# Side-chain edits in a minibinder against HypA

The starting design was a 72-residue minibinder with two helices, modelled against the hydrogenase maturation factor HypA from Actinomycetes. All structures and binding outcomes described here were computed, not measured.

Target sequence: MVHEVALSRQLAQAVTRAAGSRHVVRVDVRIGALRQVVPRSLEYAWTFTTHGTTLDGAELHVEWVPARVACQCGFEGTISGEFSALCPQCGAVARILAGEEFSLVSIDVDADPAPPPPAT

Starting design: SNSWSKEELEEMMRDFKEDMREFYRERMREIRRRARENGGSEYYRRLEEQFERQFEDMMRDFEDFFKDLMNN

The predicted pose of the binder on its target:
């Protein structure tokens, strides 16, 4: 299973649950750099996952959270391009301070559809 | 709901591959630049190898995903 496709399905389920019957136009998420998500691949996965669903056309906006680590060698800081929490100074496994996030922050919706007319 | 035709899926697959090749080149240039700035350490060589494996796995998985879409 494609990692980005699995994440997109989880996200779509969470958004649908949060939105109920409302029409979602934008989804804001935070994703940590250590989640090993390729941004462009996630965009494609979101498009495919939402196609033909109530989320079709909804924009996905991602706040990429940099990986931050602290190492016993004294290094503390942001690492980028990394897929594991190795210290760039000494190569040891470092303690993760940030970069493992995967959370739905908010959704933007249109006004709810008008209710159907009452039956007479 | 809208479904994509076979031709549309093939075009999307081509676009995906082109976008991913660009992403690969940009990321690999970045890793190699940082390696030069930091003396070409083992850390950056391992990072390059991990990225290469991740990219190859992602491309294979997406190709399989596209084939499944075209068959369904």
């Amino acid at each position: 299973m494609v990692h980005e496709v699995a994440l997109s399905r989880q996200l779509a389920q969470a958004v649908t649950r949060a939105a109920g019957s409302r029409h979602v136009v934008r989804v804001d998420v935070r994703i940590g750099a250590l989640r090993q998500v390729v941004p462009r691949s996630l965009e494609y996965a979101w498009t495919f996952t939402t196609h033909g669903t109530t989320l079709d056309g909804a924009e996905l906006h991602v706040e990429w959270v940099p990986a931050r680590v602290a190492c016993q060698c004294g290094f503390e800081g942001t690492i980028s391009g990394e897929f594991s929490a190795l210290c760039p100074q000494c190569g040891a496994v470092a303690r993760i301070l940030a970069g493992e996030e995967f959370s739905l922050v908010s959704i933007d919706v249109d006004a709810d559809p008008a209710p159907p007319p009452p039956a007479t | 709901s809208n479904s994509w035709s076979k031709e549309e899926l093939e075009e999307m697959m081509r676009d995906f591959k082109e976008d991913m090749r660009e992403f690969y080149r940009e990321r690999m240039r970045e890793i190699r630049r940082r390696a030069r700035e930091n003396g070409g350490s083992e850390y950056y060589r391992r990072l390059e190898e991990q990225f290469e494996r991740q990219f190859e796995d992602m491309m294979r998985d997406f190709e399989d995903f596209f084939k499944d879409l075209m068959n369904n």

The binder's first helix lay along target Val38, Arg40, Ser41, Tyr44 and Phe48. Its second ran from the target loop around Phe83 to target Val5 and Phe48. Each design was made from the best so far, called the template, and compared with it. Residues belong to the binder unless marked as the target's.

## Leucine in place of Phe16

Phe16 rested against target Ser41 and Tyr44, with a backbone hydrogen bond to the latter. The edit was predicted to diminish binding, and the design could not be placed reliably. Leucine may have lacked the broad, flat face that suited the target's tyrosine ring.

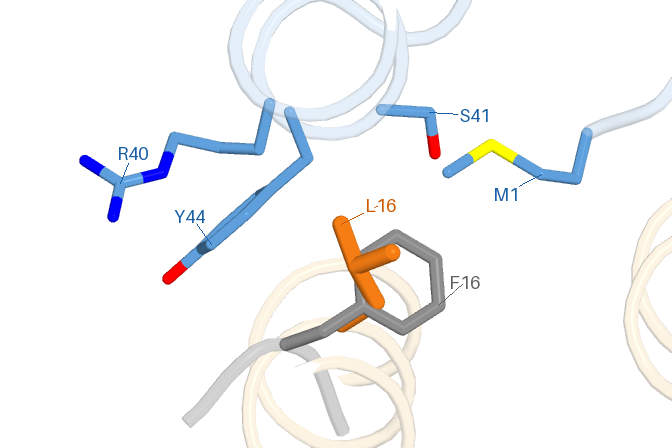
Leucine in place of Phe16 near target Ser41 and Tyr44, with the old side chain gray, the new one orange and target residues blue. Dashes in these pictures mark polar contacts in a single prediction; only those that persist from model to model count as bonds in the text.

## Asparagine in place of Asp15, leucine in place of Met58 and Phe66

Asp15 made a backbone hydrogen bond to target Tyr44, Met58 touched target Val38, and Phe66 met target Phe48. Predicted binding was essentially unchanged, so the template stayed. Asn15 kept the bond and leaned on the tyrosine, while Leu58 added target Ser41. Leu66 lost steady contact, so gains and losses may have cancelled.

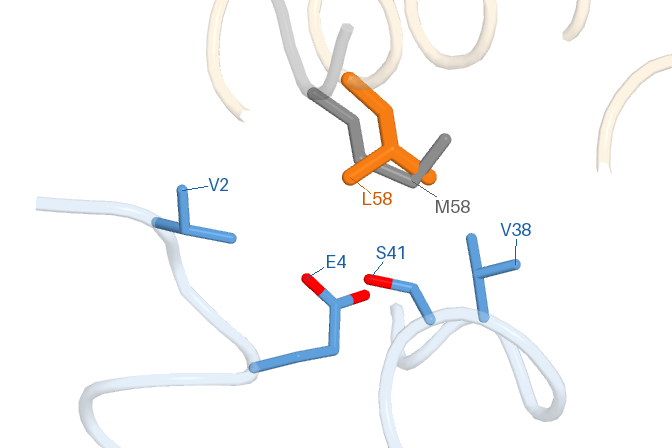
Leucine in place of Met58, near target Val38 and Ser41.

## Leucine in place of Arg27, glycine in place of Leu47, tyrosine in place of Phe66

Arg27 grazed target Gly81 and Phe83, Leu47 lay against target Gly81 and Glu82, and Phe66 against target Phe48. This design came out behind in the prediction, with an uncertain pose. Glycine could have destabilized the second helix, but no edit was tested alone.

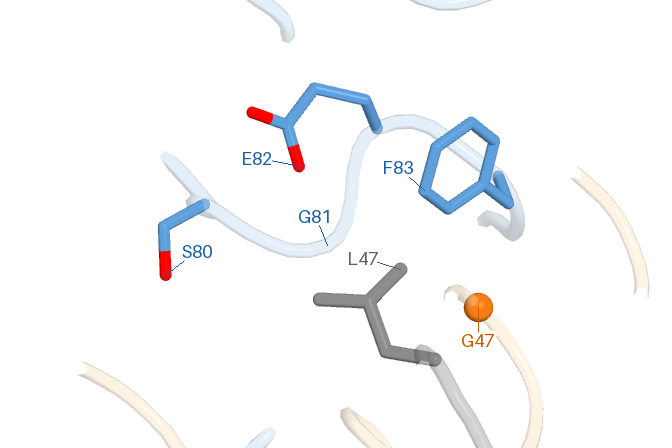
Glycine in place of Leu47, near target Gly81 and Glu82.

## Leucine in place of Asn2 and Phe23, glutamate in place of Asp19

Asn2 brushed target His51, and Phe23 covered target Val38. Asp19 formed a salt bridge with target Arg40 and a hydrogen bond with target Tyr44. The design was expected to be a much weaker binder, and no dependable pose emerged. Glutamate's extra length may have misplaced the charge, though the smaller residue at 23 could also have mattered.

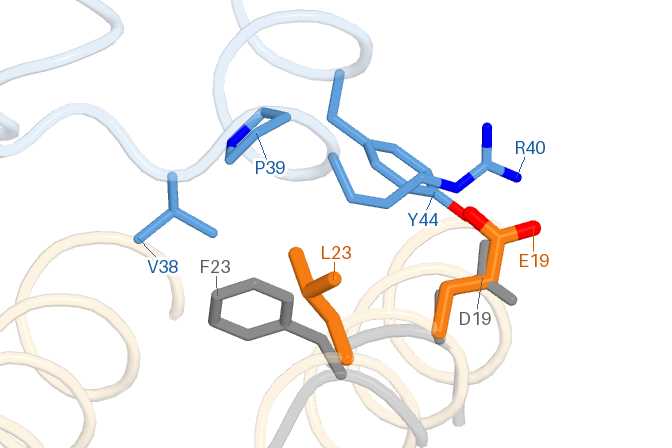
Glutamate in place of Asp19 and leucine in place of Phe23, laid onto the earlier pose near target Val38, Arg40 and Tyr44.

## Tryptophan in place of Phe23

Phe23 sat in the first helix against target Val38. The design came out about level in the prediction and was not kept. Trp23 touched the same valine, suggesting room for a larger ring but no benefit from it. Elsewhere, Tyr43 lost its hydrogen bond to the backbone of target Leu86.

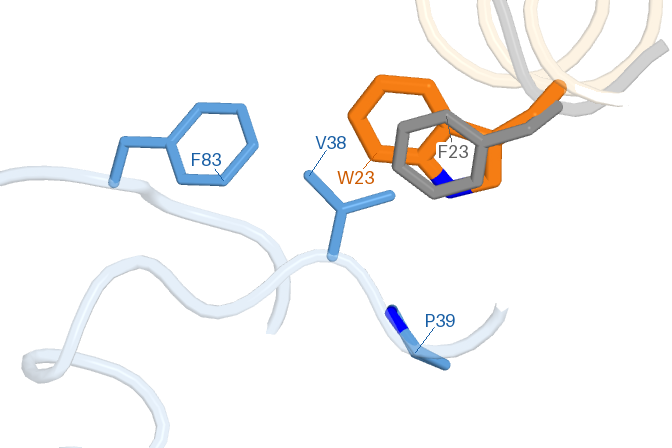
Tryptophan in place of Phe23, beside target Val38.

## Methionine in place of Phe62, leucine in place of Phe65

In the second helix, Phe62 contacted target Val2 and Tyr44, and Phe65 contacted target Val5 and Phe48. The pair of edits was predicted to boost binding, and this design became the template.

Met62 reached target Val5, Tyr44, Ala45 and Phe48, while Leu65 kept its predecessor's partners. The binder shifted, bringing Gln54, Met58 and Asp61 against target Met1, Glu4 and Val5, respectively, and loosening Tyr43's hold on the target loop. Flexible aliphatic chains probably fitted this hydrophobic patch better than rigid rings, although neither edit could be credited alone.

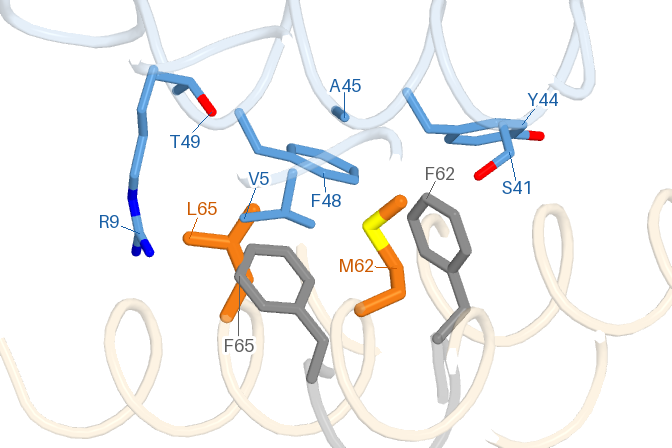
Methionine in place of Phe62 and leucine in place of Phe65, near target Val5, Tyr44, Ala45 and Phe48.

## Leucine in place of Met13

Met13, in the first helix, had no lasting contact with the target. The design was expected to be a weaker binder. Leu13 made none either, but Phe16 lost its hydrogen bond and Met20 and Met58 lost contacts, even as Tyr43 regained its loop contacts. The effect was presumably indirect, perhaps through the binder's own packing.

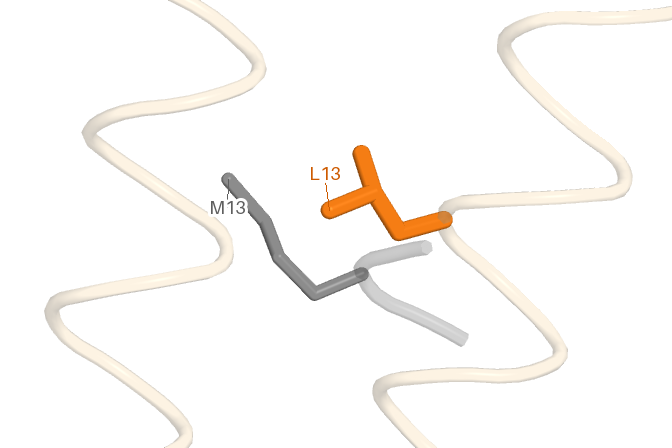
Leucine in place of Met13, with no target residue close enough to draw.

## Glutamine in place of Phe16, serine in place of Arg34

Phe16 still lay on target Ser41 and Tyr44. Arg34 formed a salt bridge with target Glu82, touched target Phe83 and bonded to the backbone of target Ser80. These edits were predicted to diminish binding sharply, and the pose was unresolved. Losing either the ring or the charge could have been responsible; the former would agree with the earlier leucine result.

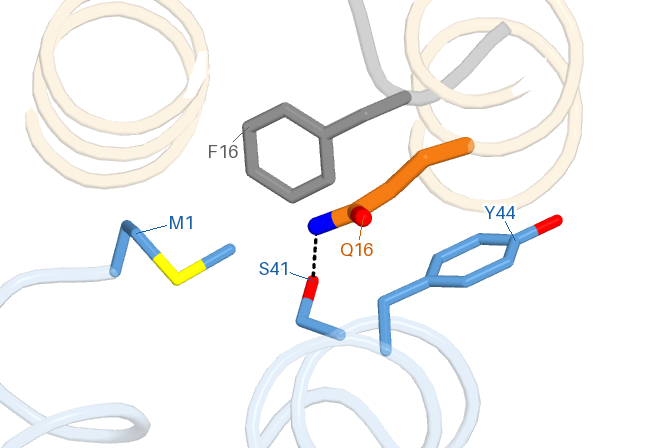
Glutamine in place of Phe16, near target Ser41 and Tyr44.

## Serine in place of Asp15, valine in place of Met58

Asp15 now only skimmed target Tyr44, whereas Met58 spanned target Glu4, Val38 and Ser41. The design came out far behind in the prediction. Ser15 remained marginal, Val58 reached only target Val38, and the binder shifted. Valine's short reach and poor fit to helices offered a likely explanation, though serine may have contributed.

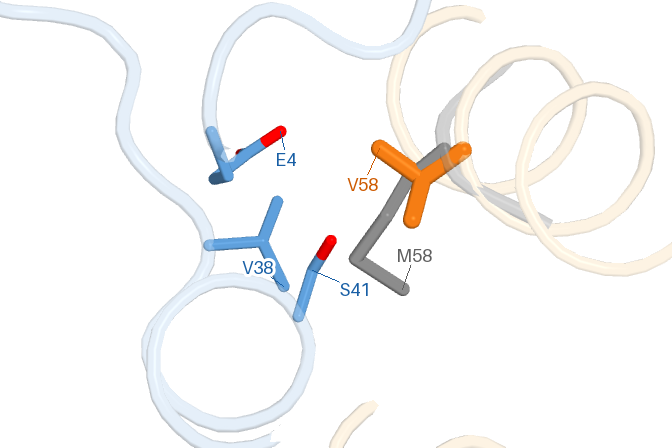
Valine in place of Met58 near target Glu4, Val38 and Ser41, with the old binder laid onto the new pose.

## Asparagine in place of Gln54

Gln54 touched target Met1 and hydrogen-bonded to target Gln36. Expected binding hardly moved, and the template was retained. Asn54 preserved the bond and touched target Val2 instead, so either amide appeared adequate.

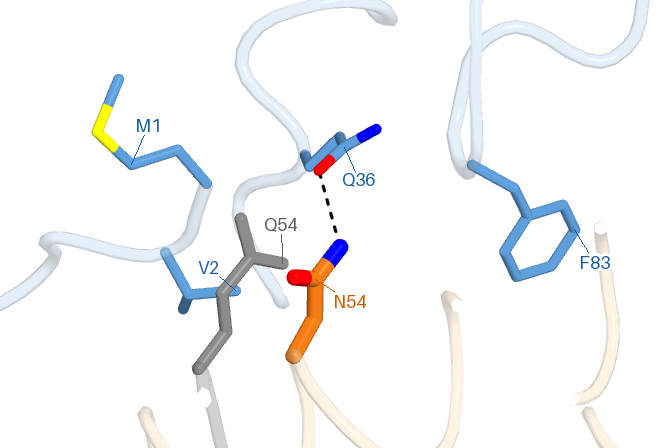
Asparagine in place of Gln54, near target Met1, Val2 and Gln36.

## Alanine in place of Tyr43

Tyr43 hydrogen-bonded to target Ser84 and rested on target Leu86. The design was expected to bind about as well as the template, which stayed. Ala43 kept only the leucine contact, while Arg27 gained a bond to the backbone of target Glu82. The tyrosine seemed dispensable.

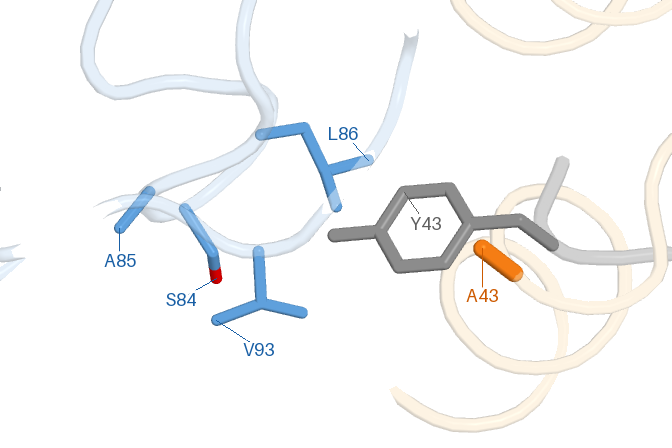
Alanine in place of Tyr43, near target Ser84 and Leu86.

## Glutamate in place of Asp15, phenylalanine in place of Tyr44, lysine in place of Asp61

Asp15 grazed target Tyr44, the binder's own Tyr44 had no stable target contact, and Asp61 touched target Val5. Together the edits were predicted to diminish binding. Only position 61 changed partners, with lysine moving to target His3. That move or the charge reversal may have been costly, but neither was isolated.

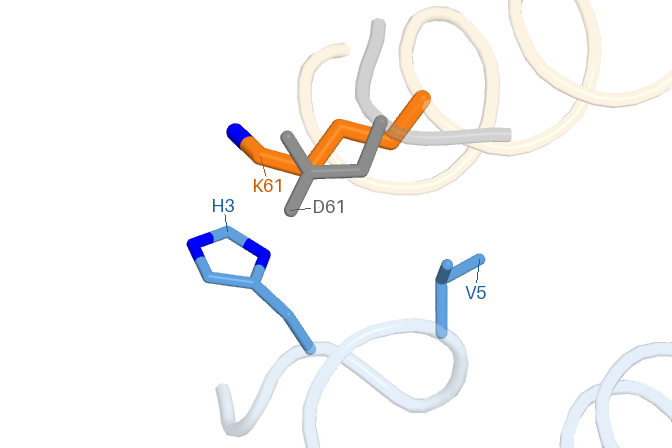
Lysine in place of Asp61, near target His3 and Val5.

## Glutamine in place of Met20, tryptophan in place of Asp68

Met20 lay across target Val38, Arg40 and Ser41, and Asp68 just reached target Arg9. This design was expected to be a far weaker binder. Gln20 hydrogen-bonded to the serine but lost the other partners, and Trp68 found no steady contact. Phe16 and Met58 also lost interactions. The new polar bond probably did not repay the lost hydrophobic packing, though both edits remained suspects.

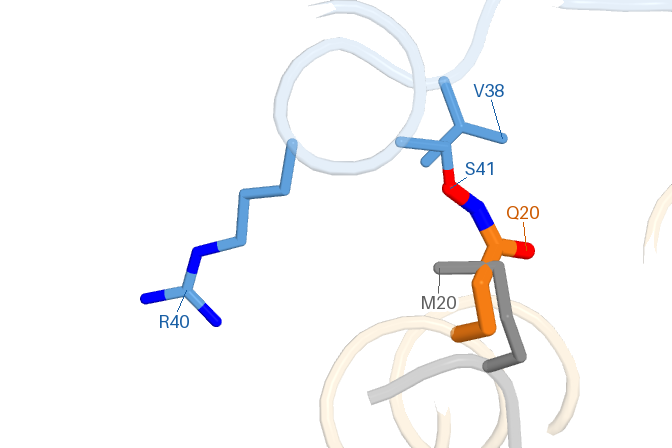
Glutamine in place of Met20, near target Val38, Arg40 and Ser41.

## Valine in place of Met62

Met62 nestled among target Val5, Tyr44, Ala45 and Phe48. This single edit was predicted to diminish binding greatly. Val62 touched only the phenylalanine, and Gln54 lost its bond to target Gln36. Hydrophobicity alone was apparently insufficient, and the site seemed to need a long side chain.

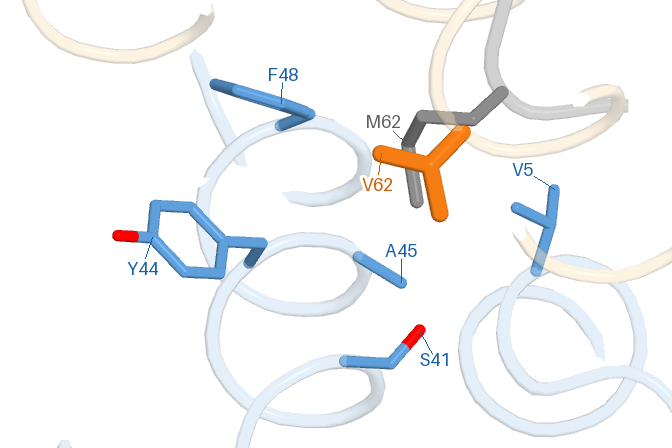
Valine in place of Met62, near target Val5, Tyr44, Ala45 and Phe48.

## Tyrosine in place of Asp19, threonine in place of Met62

Asp19 paired with target Arg40 and Tyr44, and Met62 occupied the patch between target Val5 and Phe48. The design fell far behind in the prediction and had no trustworthy pose. Threonine is as short as valine, and tyrosine cannot form a salt bridge, so either edit could have accounted for the loss.

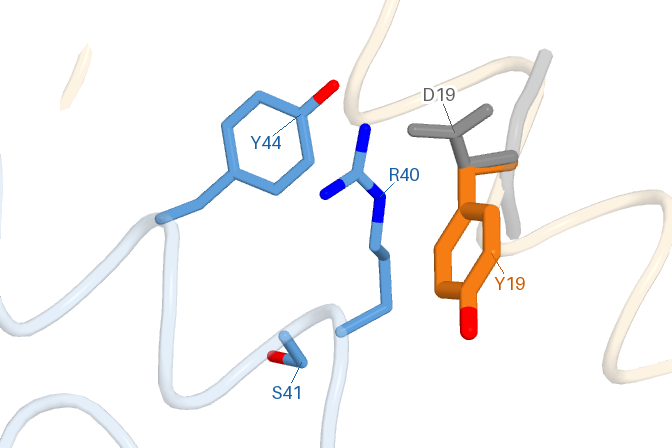
Tyrosine in place of Asp19, laid onto the earlier pose near target Arg40 and Tyr44.

## Tyrosine in place of Met58

Met58 contacted target Glu4, Val38 and Ser41. The design was expected to be a weaker binder. Tyr58 left the valine, added target Met1 and Val5, and bonded to the backbone of target Ser41. However, Phe16 lost its contact with that serine and its bond to target Tyr44, suggesting that the bulky ring gained contacts at its neighbour's expense.

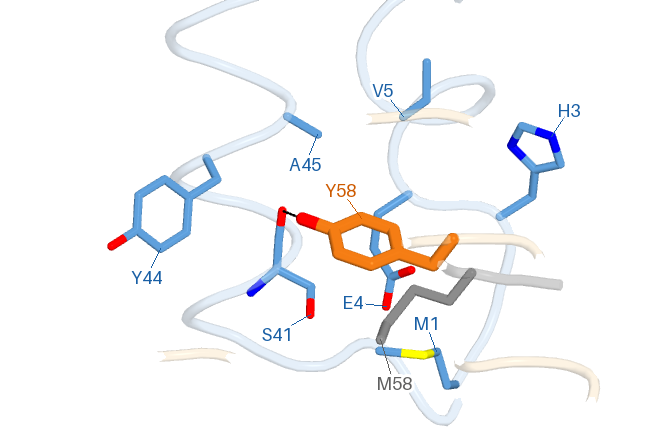
Tyrosine in place of Met58, near target Met1, Glu4, Val5 and Ser41.

## Phenylalanine in place of Trp4

Trp4, in the binder's N-terminal loop, lay against target Thr47, Phe48 and His51. The design came out ahead in the prediction and became the template.

Phe4 kept the threonine and histidine, Leu9 moved onto target Phe48 and His51, and Ser3 hydrogen-bonded to target Asp56. The smaller ring may have let this end settle closer, outweighing contacts lost by Met20, Arg34 and Met58.

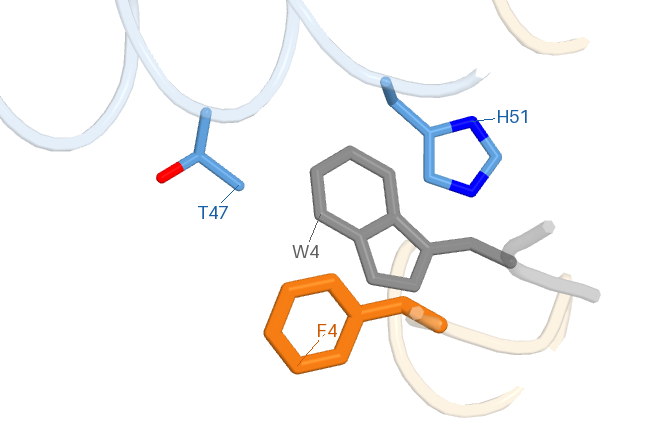
Phenylalanine in place of Trp4 near target Thr47 and His51, with the old binder laid onto the new pose.

## Glycine in place of Ser3, glutamine in place of Leu47

Ser3 bonded to target Asp56, while Leu47 no longer had a steady target partner. The edits were predicted to diminish binding. Gly3 merely brushed target His51 and Asp56, and Gln47 touched target Phe83. Removing the serine hydroxyl may have loosened the N-terminal loop, although glutamine's part was unknown.

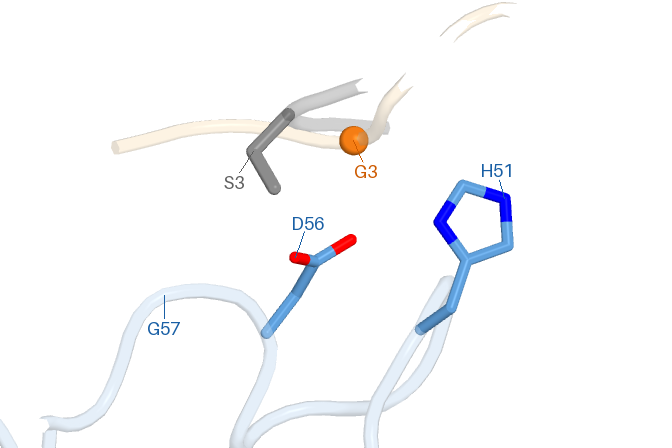
Glycine in place of Ser3, near target His51 and Asp56.

## Leucine in place of Met12, tyrosine in place of Gly40, isoleucine in place of Tyr43

Met12 touched target Thr47 and Phe48; neither Gly40, in the loop between the helices, nor Tyr43 held a steady target contact. This design was expected to be a stronger binder and became the template.

Leu12 retained only target Phe48, Tyr40 stayed clear, and Ile43 skimmed target Leu86 and Gly91. Asp15 settled on target Tyr44, and Arg34 recovered its salt bridge with target Glu82. The edited residues' own contacts did not explain the gain.

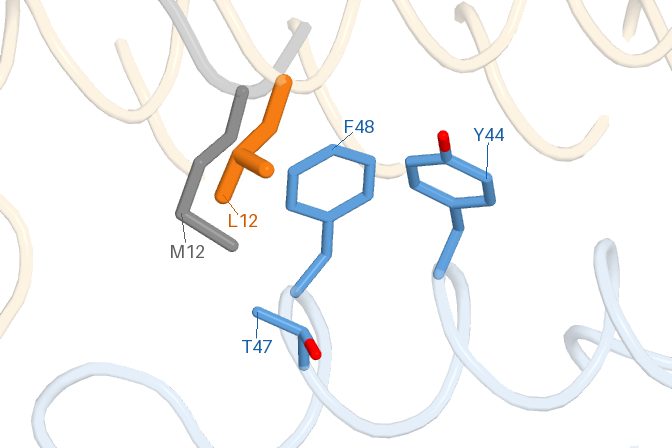
Leucine in place of Met12, near target Thr47 and Phe48.

## The final design

The last template was the best overall and came out far ahead of the starting design in the prediction, with a confidently modelled interface. It carried Phe4, Leu12, Tyr40, Ile43, Met62 and Leu65.

Final design: SNSFSKEELEELMRDFKEDMREFYRERMREIRRRARENGYSEIYRRLEEQFERQFEDMMRDMEDLFKDLMNN

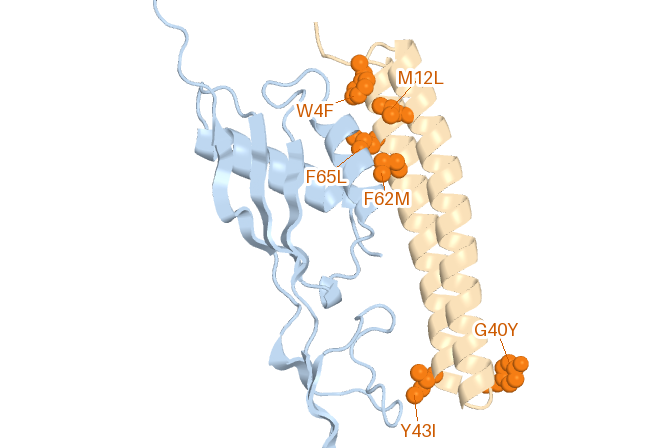
The final complex, with the target pale blue, the binder pale orange and side chains that differ from the start as orange spheres.

## What the target wants from a binder

The predictions favored hydrophobic cover for target Val5, Tyr44, Ala45 and Phe48: a long, flexible methionine at 62, accompanied by leucine at 65, and an aromatic ring at 16 against the tyrosine. At 4, they preferred phenylalanine to tryptophan. Position 58 suited methionine or possibly leucine, and 23 accepted either phenylalanine or tryptophan.

With less certainty, because these edits came in groups, they favored keeping Met20 and the polar links from Asp19 to target Arg40 and Tyr44, Arg34 to target Glu82, and Ser3 to target Asp56. Positions 43 and 54 were tolerant.

The predictions argued against short, branched residues at 62 and probably 58, tyrosine at 58, removing the ring at 16, and leucine at 13, even though that position had no steady target contact when edited.